A histidine tucked among the loops of NAD-dependent protein deacetylase 2 was the landmark of the site where a 67-residue minibinder was modelled. The structures and outcomes described here all came from computation, and none was checked by experiment.

Target sequence: MTGKPLVAILSGAGVSTDSGIPDYRGPNGLWRRDPEAEKLVTYEYYMGDPEIRRRSWLMRRDSAALHAEPNAAHRAVADLERRGVPVRVLTQNVDGLHQLAGVSARKVLELHGTARDCVCTGCGARGPMADVLARIEAGEDDPPCLDCGGVLKTATVMFGERLDPVVLGEAAAISKACQVFVAVGTSLQVEPAAGLARVAVEHGARLVVVNAEPTPYDELADEVIREPIGSALPALLRGLG

Starting binder: MSRPLLAHKLAELALMLLEKKGESDDEVKKFFKENGVEIEIFPGDQFRFEPESKEAAERLVEKGKKL

Structure prediction before any mutation:
């Protein structure tokens, strides 16, 4: 034990907008605004229709997230870990930018999975997204699993799928154990992920909310910060430790 | 009951209806709406609730205990 508090960071889409990645998954996200785009990430439609899969792969190929770089917020979290503060990241994001900024992969819990990997729905084979995208670029419309012929999808949670209960259980355990819980770039309107903040408060953690808009958890927070995340989060985290 | 705690309990109810009772998303949305609570369902069976009132949400939580 370094004598420093365990810091849990719940991050949402707001931490990555400065990297050029729009909010897709949240209450006001792009998928909720476009029913045709929503179909491309709805499990039942995706599994049932090769044309939906073709369009979904093209969307992934064209995604800004493929080339996005970490921003000051991601680097601030990596700096916190580098200073020796015990940190765990619970992220709703699938972009991998915490890891790319230098946060140890074992410290990042990806609540909604990752866009960096693909998984076979038939046999469970898992591999890099880049390998499947190369097949798309070579002209395949709906690349099958090379091991079993089954349907491939990104290793992300779609509409109609469940969050992994093992991942949620680990996130809850981190929430119960931390001394400081920072919710950053998330509206905290969507359960059960928002409830991780409630669990932390119930177990004695100091809650800090960093978000441009009010959240339902502001009344539970010890501190609420509305300034832009790219300046607010580095300043906040420099004060910890 | 606080808004966060009400949201937590409503989420438990929604998940119970989906998983244990085998109801569809549309059936759950209809049930919630009939009880004065709008529900949105997000990837991973995550939920956002907009009750018409705090009292409506509290009544639905109590009703759910009887299911």
């Amino acid at each position: 034990m370094t004598g420093k508090p365990l810091v849990a960071i719940l991050s949402g889409a707001g931490v990555s907008t400065d990297s050029g990645i729009p909010d897709y998954r949240g209450p006001n996200g792009l998928w909720r605004r476009d029913p045709e785009a929503e179909k491309l990430v709805t499990y039942e439609y995706y599994m049932g229709d090769p044309e939906i899969r073709r369009r979904s792969w093209l969307m992934r190929r064209d995604s800004a997230a493929l080339h996005a770089e970490p921003n000051a917020a991601h680097r601030a979290v990596a700096d916190l870990e580098r200073r020796g503060v015990p940190v765990r990241v619970l992220t709703q994001n699938v972009d991998g930018l915490h890891q790319l900024a230098g946060v140890s992969a074992r410290k990042v819990l990806e609540l909604h999975g990752t866009a960096r990997d693909c998984v076979c729905t038939g046999c469970g084979a898992r591999g890099p997204m880049a390998d499947v995208l190369a097949r798309i670029e070579a002209g395949e419309d709906d690349p099958p699993c090379l091991d079993c012929g089954g349907v491939l999808k990104t290793a992300t949670v779609m509409f109609g799928e469940r969050l992994d209960p093992v991942v949620l259980g680990e996130a809850a355990a981190i929430s119960k154990a931390c001394q400081v819980f920072v919710a950053v770039g998330t509206s905290l309107q969507v359960e059960p992920a928002a409830g991780l903040a409630r669990v932390a408060v119930e177990h004695g953690a100091r809650l800090v909310v960093v978000n441009a808009e009010p959240t339902p958890y502001d009344e539970l927070a010890d501190e609420v910060i509305r300034e832009p995340i790219g300046s607010a989060l580095p300043a906040l985290l420099r004060g910890l430790g | 009951m606080s808004r966060p705690l009400l949201a937590h309990k409503l989420a438990e109810l929604a998940l119970m209806l989906l998983e244990k009772k085998g109801e569809s998303d549309d059936e759950v949305k209809k049930f919630f709406k009939e009880n004065g609570v709008e529900i949105e369902i997000f990837p991973g069976d995550q939920f956002r609730f907009e009750p018409e009132s705090k009292e409506a949400a509290e009544r639905l939580v109590e009703k759910g205990k009887k299911l």

That histidine, the target's His112, lay beside a binder hairpin, a pair of strands joined by a turn at Gly44. The binder's first helix ran alongside, meeting the target's Arg162, Glu191 and Arg198 and a patch around Tyr217. Each variant made a single change to the best design so far, called the reference, beginning with the starting binder.

## Variant 1: Gln46Ile

Gln46Ile, in the binder's second strand, brought a large predicted loss. The glutamine had hydrogen-bonded to the target's His112 and rested against Leu163, Val190, Glu191 and Pro192. With isoleucine, the binder could not be placed reliably. A nonpolar side chain that branches close to the backbone may have fitted this partly polar recess poorly. Gln46 stayed.

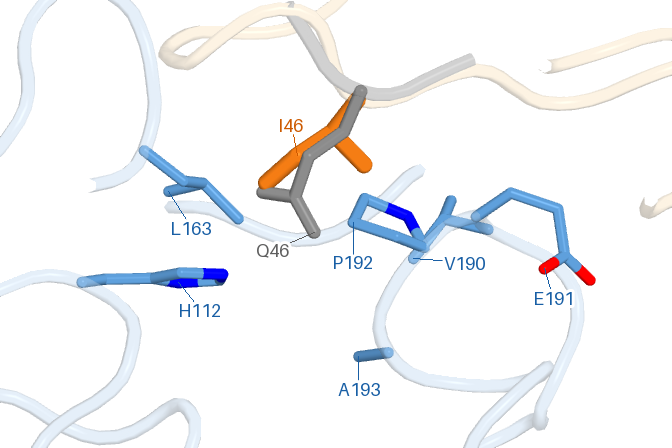
Gln46Ile near target His112, Leu163 and Val190 to Ala193, with the old side chain in gray, the new one in orange and target residues in blue. Only one of the repeated predictions is pictured each time, with dashes for its possible hydrogen bonds; a bond that most other predictions lack is treated as absent in the text.

## Variant 2: Arg3Ile

Arg3Ile, at the start of the first helix, made no appreciable difference to the prediction. Arginine had leaned on the target's Pro216, whereas isoleucine found no lasting partner. The binder's neighboring Pro4 picked up a contact with target Arg198. The reference kept its arginine.

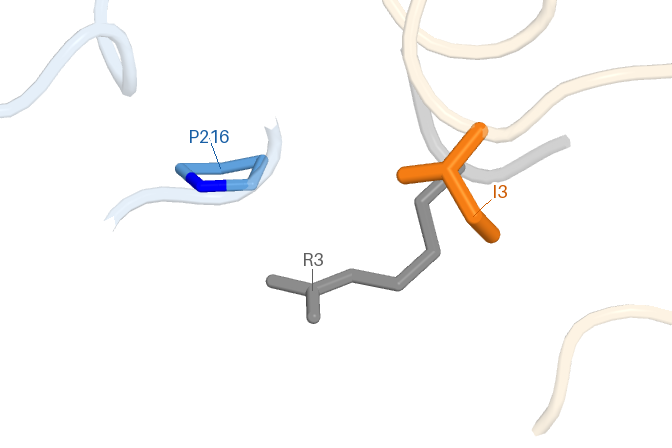
Arg3Ile beside the target's Pro216.

## Variant 3: Glu40Asp

The calculation was indifferent to Glu40Asp, in the first strand. Glutamate had only grazed the target's Arg32, so the shorter aspartate, which made no consistent contact, probably had little to lose. The binder's Lys29 also came near Arg32, which shares its positive charge. The change was not kept.

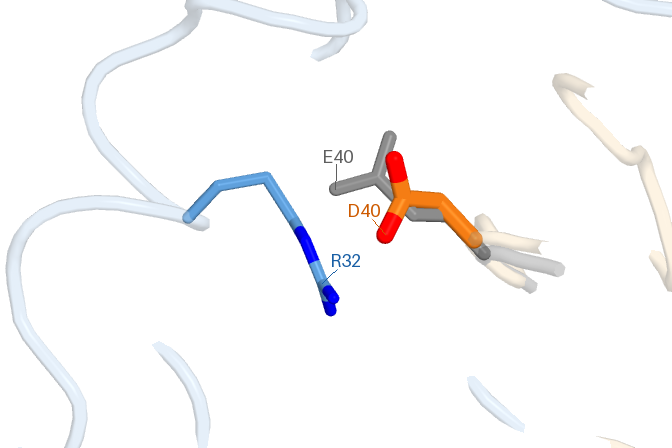
Glu40Asp and the target's Arg32.

## Variant 4: Gly44Tyr

Gly44Tyr, at the hairpin turn, was strongly disfavored by the calculation and was dropped. Glycine's backbone had hydrogen-bonded to the backbones of target Met158, Glu161 and Leu163, but the tyrosine variant had no dependable position on the target. Lacking a side chain, glycine can approach closely and bend in ways other residues resist, and either ability could have mattered here.

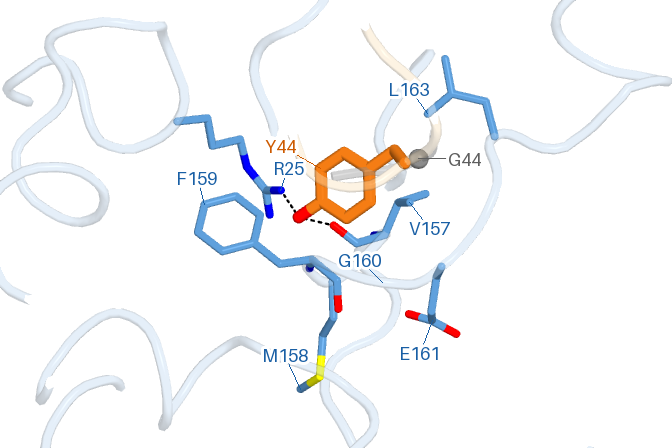
Gly44Tyr with target Arg25, Val157 to Glu161, and Leu163.

## Variant 5: Gly44Leu

Gly44Leu, at the same turn, also produced a large predicted loss. Glycine's close backbone pairing again gave way to an uncertain placement. With an aromatic and an aliphatic side chain faring alike, the likely problem was added bulk or a distorted turn. Gly44 remained.

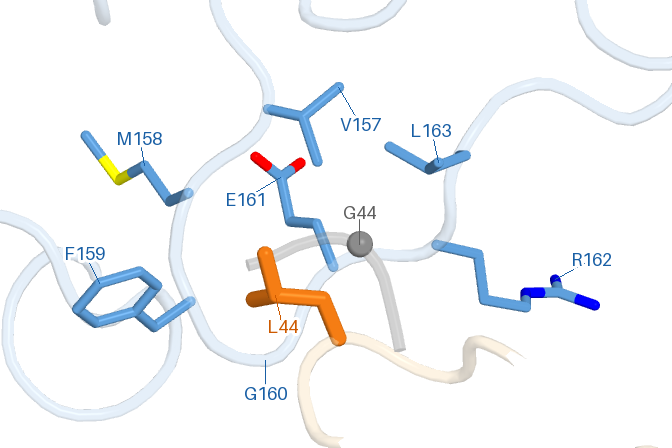
Gly44Leu against the target stretch from Val157 to Leu163.

## Variant 6: Phe42Leu

Phe42Leu, in the first strand, gave a predicted gain and became the reference. Phenylalanine had touched the target's Pro27, Arg32 and Val190. Leucine kept Pro27 and Val190, while the binder's Lys29 drew close to the like-charged Arg32. These contacts did not explain the gain, though a smaller hydrophobic side chain may have settled more easily between the proline and valine.

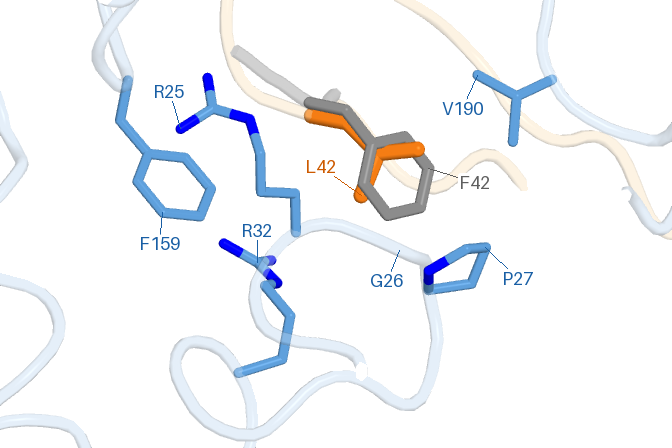
Phe42Leu among target residues including Pro27, Arg32, Phe159 and Val190.

## Variant 7: Pro43Asp

A large predicted loss followed Pro43Asp, just before the turn. Proline had nestled against the target's Met158 and Phe159, and with aspartate no convincing complex emerged. The change put a charge beside hydrophobic side chains and removed a ring that restrains the backbone, either of which could have been costly. The proline was retained.

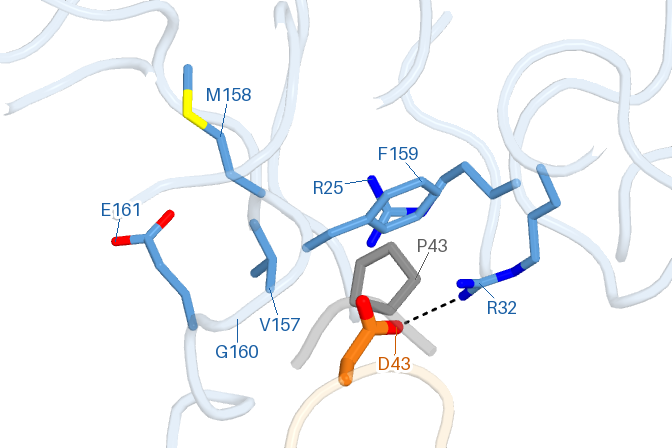
Pro43Asp with target Arg25, Arg32 and Val157 to Glu161.

## Variant 8: Ile41Val

Ile41Val, in the first strand, came out neutral and was not adopted. Both side chains merely brushed the target's Arg32 and Phe159. Elsewhere, binder Glu40 gained contact with target Arg32, while binder Glu19 and Leu42 stopped resting on target Arg162 and Pro27, respectively. Those shifts added up to no clear effect.

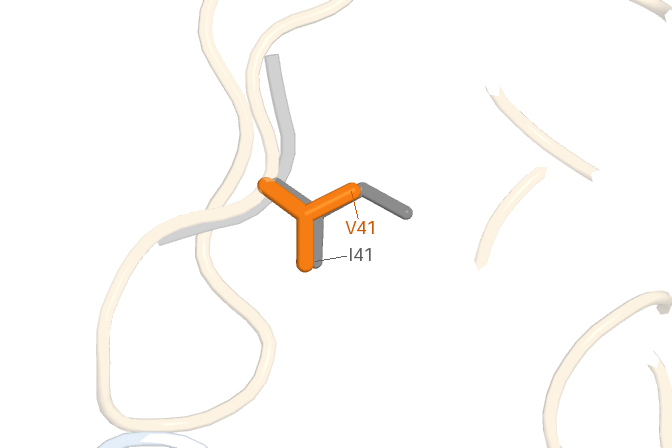
Ile41Val, with no target residue near enough to be drawn.

## Variant 9: Gln46Ser

Gln46Ser was favored by the calculation and joined Leu42 in the reference. Serine gave up glutamine's hydrogen bond to target His112 and its contacts with Leu163, Val190 and Pro192, forming a hydrogen bond to the backbone of target Glu191 instead. Reaching the histidine was evidently optional. Taken with the isoleucine result, this suggested that a small polar residue let the second strand sit more comfortably.

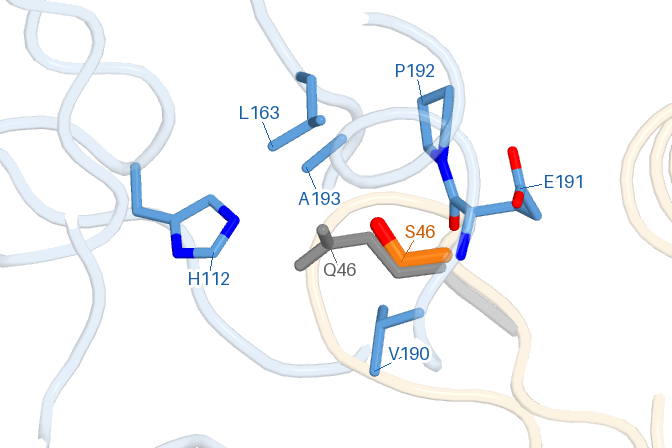
Gln46Ser near target His112, Leu163 and Val190 to Ala193.

## Variant 10: His8Glu

His8Glu, in the first helix, led to a predicted loss and was set aside. Histidine had lain against the target's Arg198 and hydrogen-bonded to it. Glutamate formed a salt bridge there, but other contacts vanished: binder Arg3 left target Pro216, binder Ile41 lost a backbone hydrogen bond to target Arg32, and binder Asp45 lost a salt bridge to target Arg162. The new charge pair may have come at the expense of the wider fit.

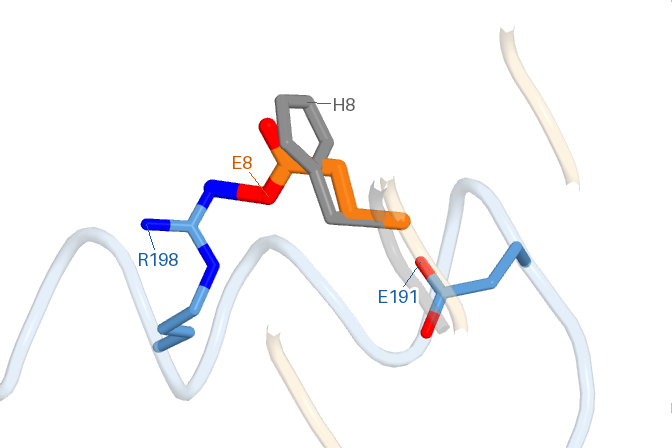
His8Glu with the target's Glu191 and Arg198.

## Variant 11: His8Thr

His8Thr left the prediction essentially level. Threonine reproduced both the hydrogen bond and the close contact with target Arg198, although binder Arg48 lost its hydrogen bond to target Gln189. An uncharged polar side chain seemed sufficient opposite the target's arginine. The reference kept His8.

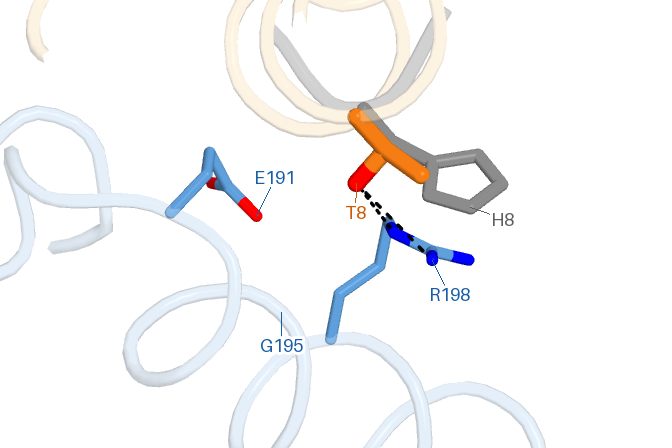
His8Thr alongside target Glu191, Gly195 and Arg198.

## Variant 12: Glu40Gln

Glu40Gln yielded a predicted gain and was carried forward. In the reference, this first-strand glutamate had been resting on the target's Pro27. Glutamine preserved that contact and added a hydrogen bond to the proline's backbone. An amide can donate a hydrogen bond to a backbone carbonyl, which charged glutamate and aspartate cannot, and that plausibly explained why this change helped when Glu40Asp had not.

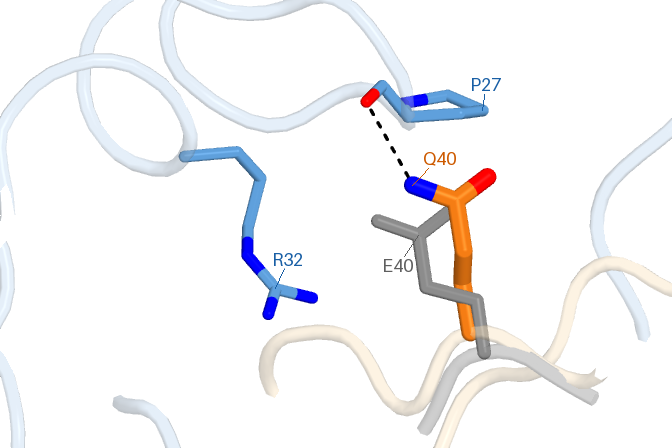
Glu40Gln beside the target's Pro27 and Arg32.

## Variant 13: Arg3Glu

Reversing a charge with Arg3Glu brought neither a predicted gain nor a loss. Glutamate touched the target's Pro216 just as arginine had. Positive, negative and hydrophobic residues had now performed similarly, suggesting that this side chain contributed little. Arg3 stayed.

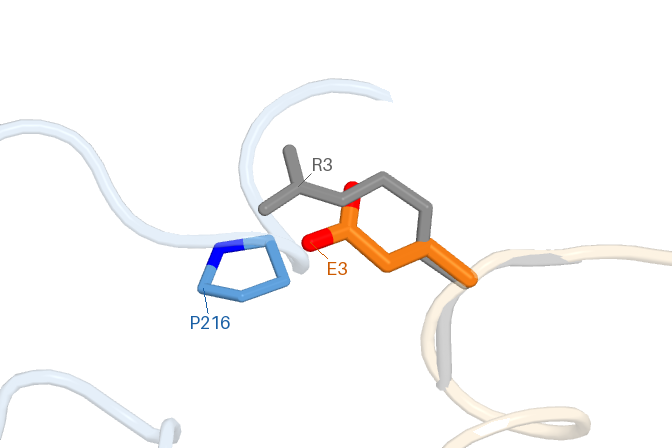
Arg3Glu next to the target's Pro216.

## Variant 14: Ser46Met

The calculation disfavored Ser46Met. By this stage, serine made only glancing contact with the target's His112, Leu163, Val190, Glu191 and Pro192. Methionine pressed against Leu163 and the stretch from Val190 to Ala193, so fuller contact did not mean a better prediction. As with isoleucine, a larger nonpolar group may have crowded the strand. Serine remained in the reference.

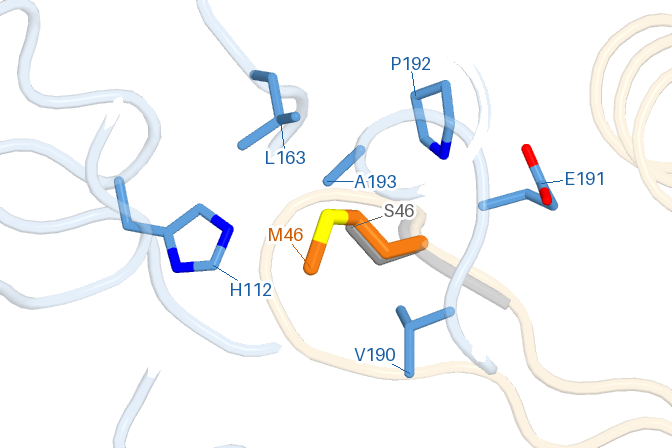
Ser46Met among target His112, Leu163 and Val190 to Ala193.

## Variant 15: Pro43Glu

Pro43Glu caused a large predicted loss and was discarded. Glutamate maintained proline's contacts with target Met158 and Phe159 and added a salt bridge to Arg25, but binder Gln40 lost its hydrogen bond to target Pro27. Both acidic replacements had now fared badly, which hinted that proline's rigidity or nonpolar surface was worth more than a charge pair.

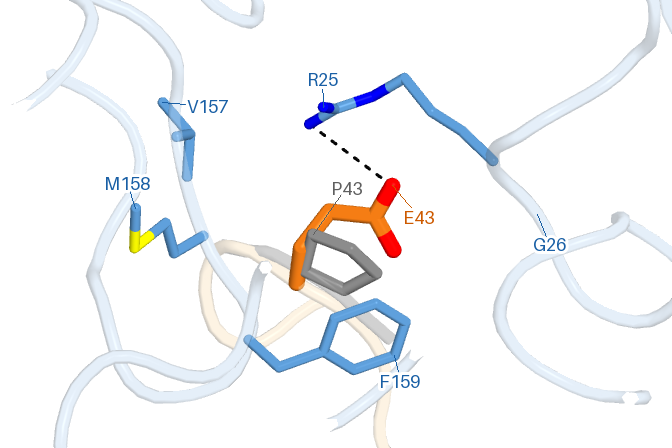
Pro43Glu with target Arg25, Gly26 and Val157 to Phe159.

## Variant 16: Gln40Pro

Gln40Pro was heavily disfavored by the calculation. It removed the amide that had bonded to the backbone of target Pro27, and the binder's placement became unreliable. Glutamate and aspartate had been tolerated without that bond, so the likelier cause was disruption of the strand by proline, which has no backbone NH for pairing. Gln40 was kept.

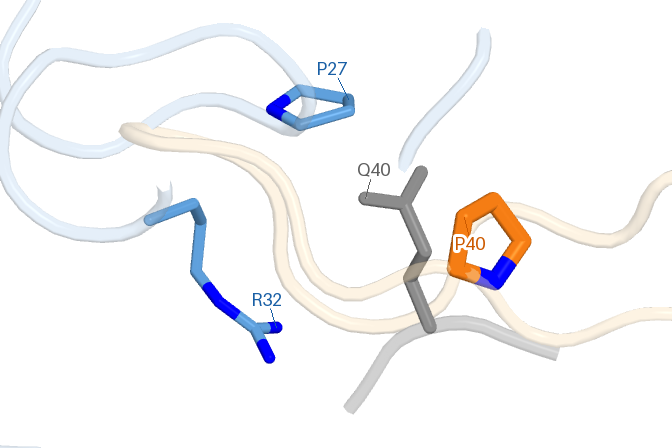
Gln40Pro, overlaid on the earlier design's pose, near target Pro27 and Arg32.

## Variant 17: Asp45Tyr

Asp45Tyr, just after the turn, delivered a predicted gain and became the reference. Tyrosine retained aspartate's backbone-to-backbone hydrogen bond with target Glu161 and its contact with Arg162, and also lay against Gly160. Binder Arg3 lost touch with target Pro216. Glycine leaves the target's backbone exposed, and covering it with a flat ring may have supplied the benefit.

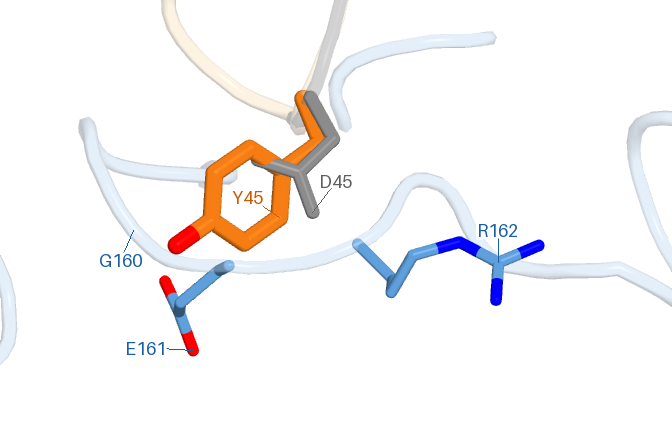
Asp45Tyr against the target's Gly160, Glu161 and Arg162.

## What this target wants from a binder

The best design overall was Glu40Gln/Phe42Leu/Asp45Tyr/Gln46Ser, a large predicted gain over the start, with a confidently modelled interface.

Final binder: MSRPLLAHKLAELALMLLEKKGESDDEVKKFFKENGVEIQILPGYSFRFEPESKEAAERLVEKGKKL

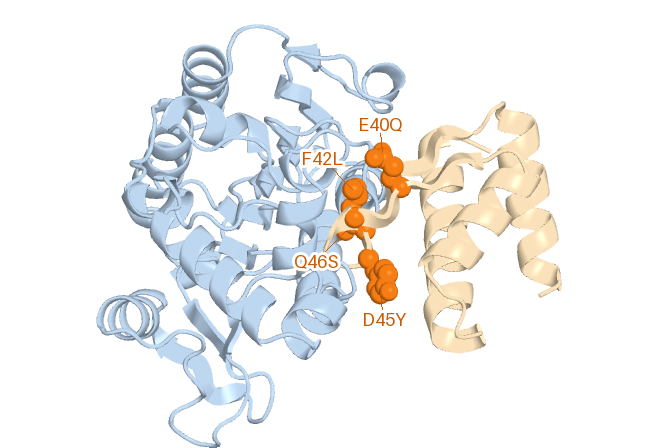
The whole final complex, with the target in pale blue, the binder in pale orange and the side chains that differ from the start as orange spheres.

The predictions favored a hairpin held to the target by its backbone. Binder Gly44 paired with target Met158, Glu161 and Leu163, binder Tyr45 with target Glu161, and binder Phe47 with target Glu191. Pro43 and Gly44 were strongly preferred over every replacement tried. Around that turn, the calculation favored a hydrogen-bond donor at binder position 40, a medium-sized hydrophobic residue at 42, an aromatic ring at 45 and a small polar residue at 46, even at the cost of the bond to target His112.

The first helix supplied a second contact surface. Histidine or threonine at binder position 8 suited target Arg198, and binder Glu19, which was never varied, formed a salt bridge with target Arg162. Binder positions 3 and 41 tolerated the changes tried.

The predictions argued against bulk at binder position 44, acidic residues at 43, proline at 40 and larger hydrophobic side chains at 46. They also gave reason to be wary of adding a glutamate simply because a target arginine was nearby: at positions 8 and 43, the salt bridge formed in the model and the variant was still disfavored.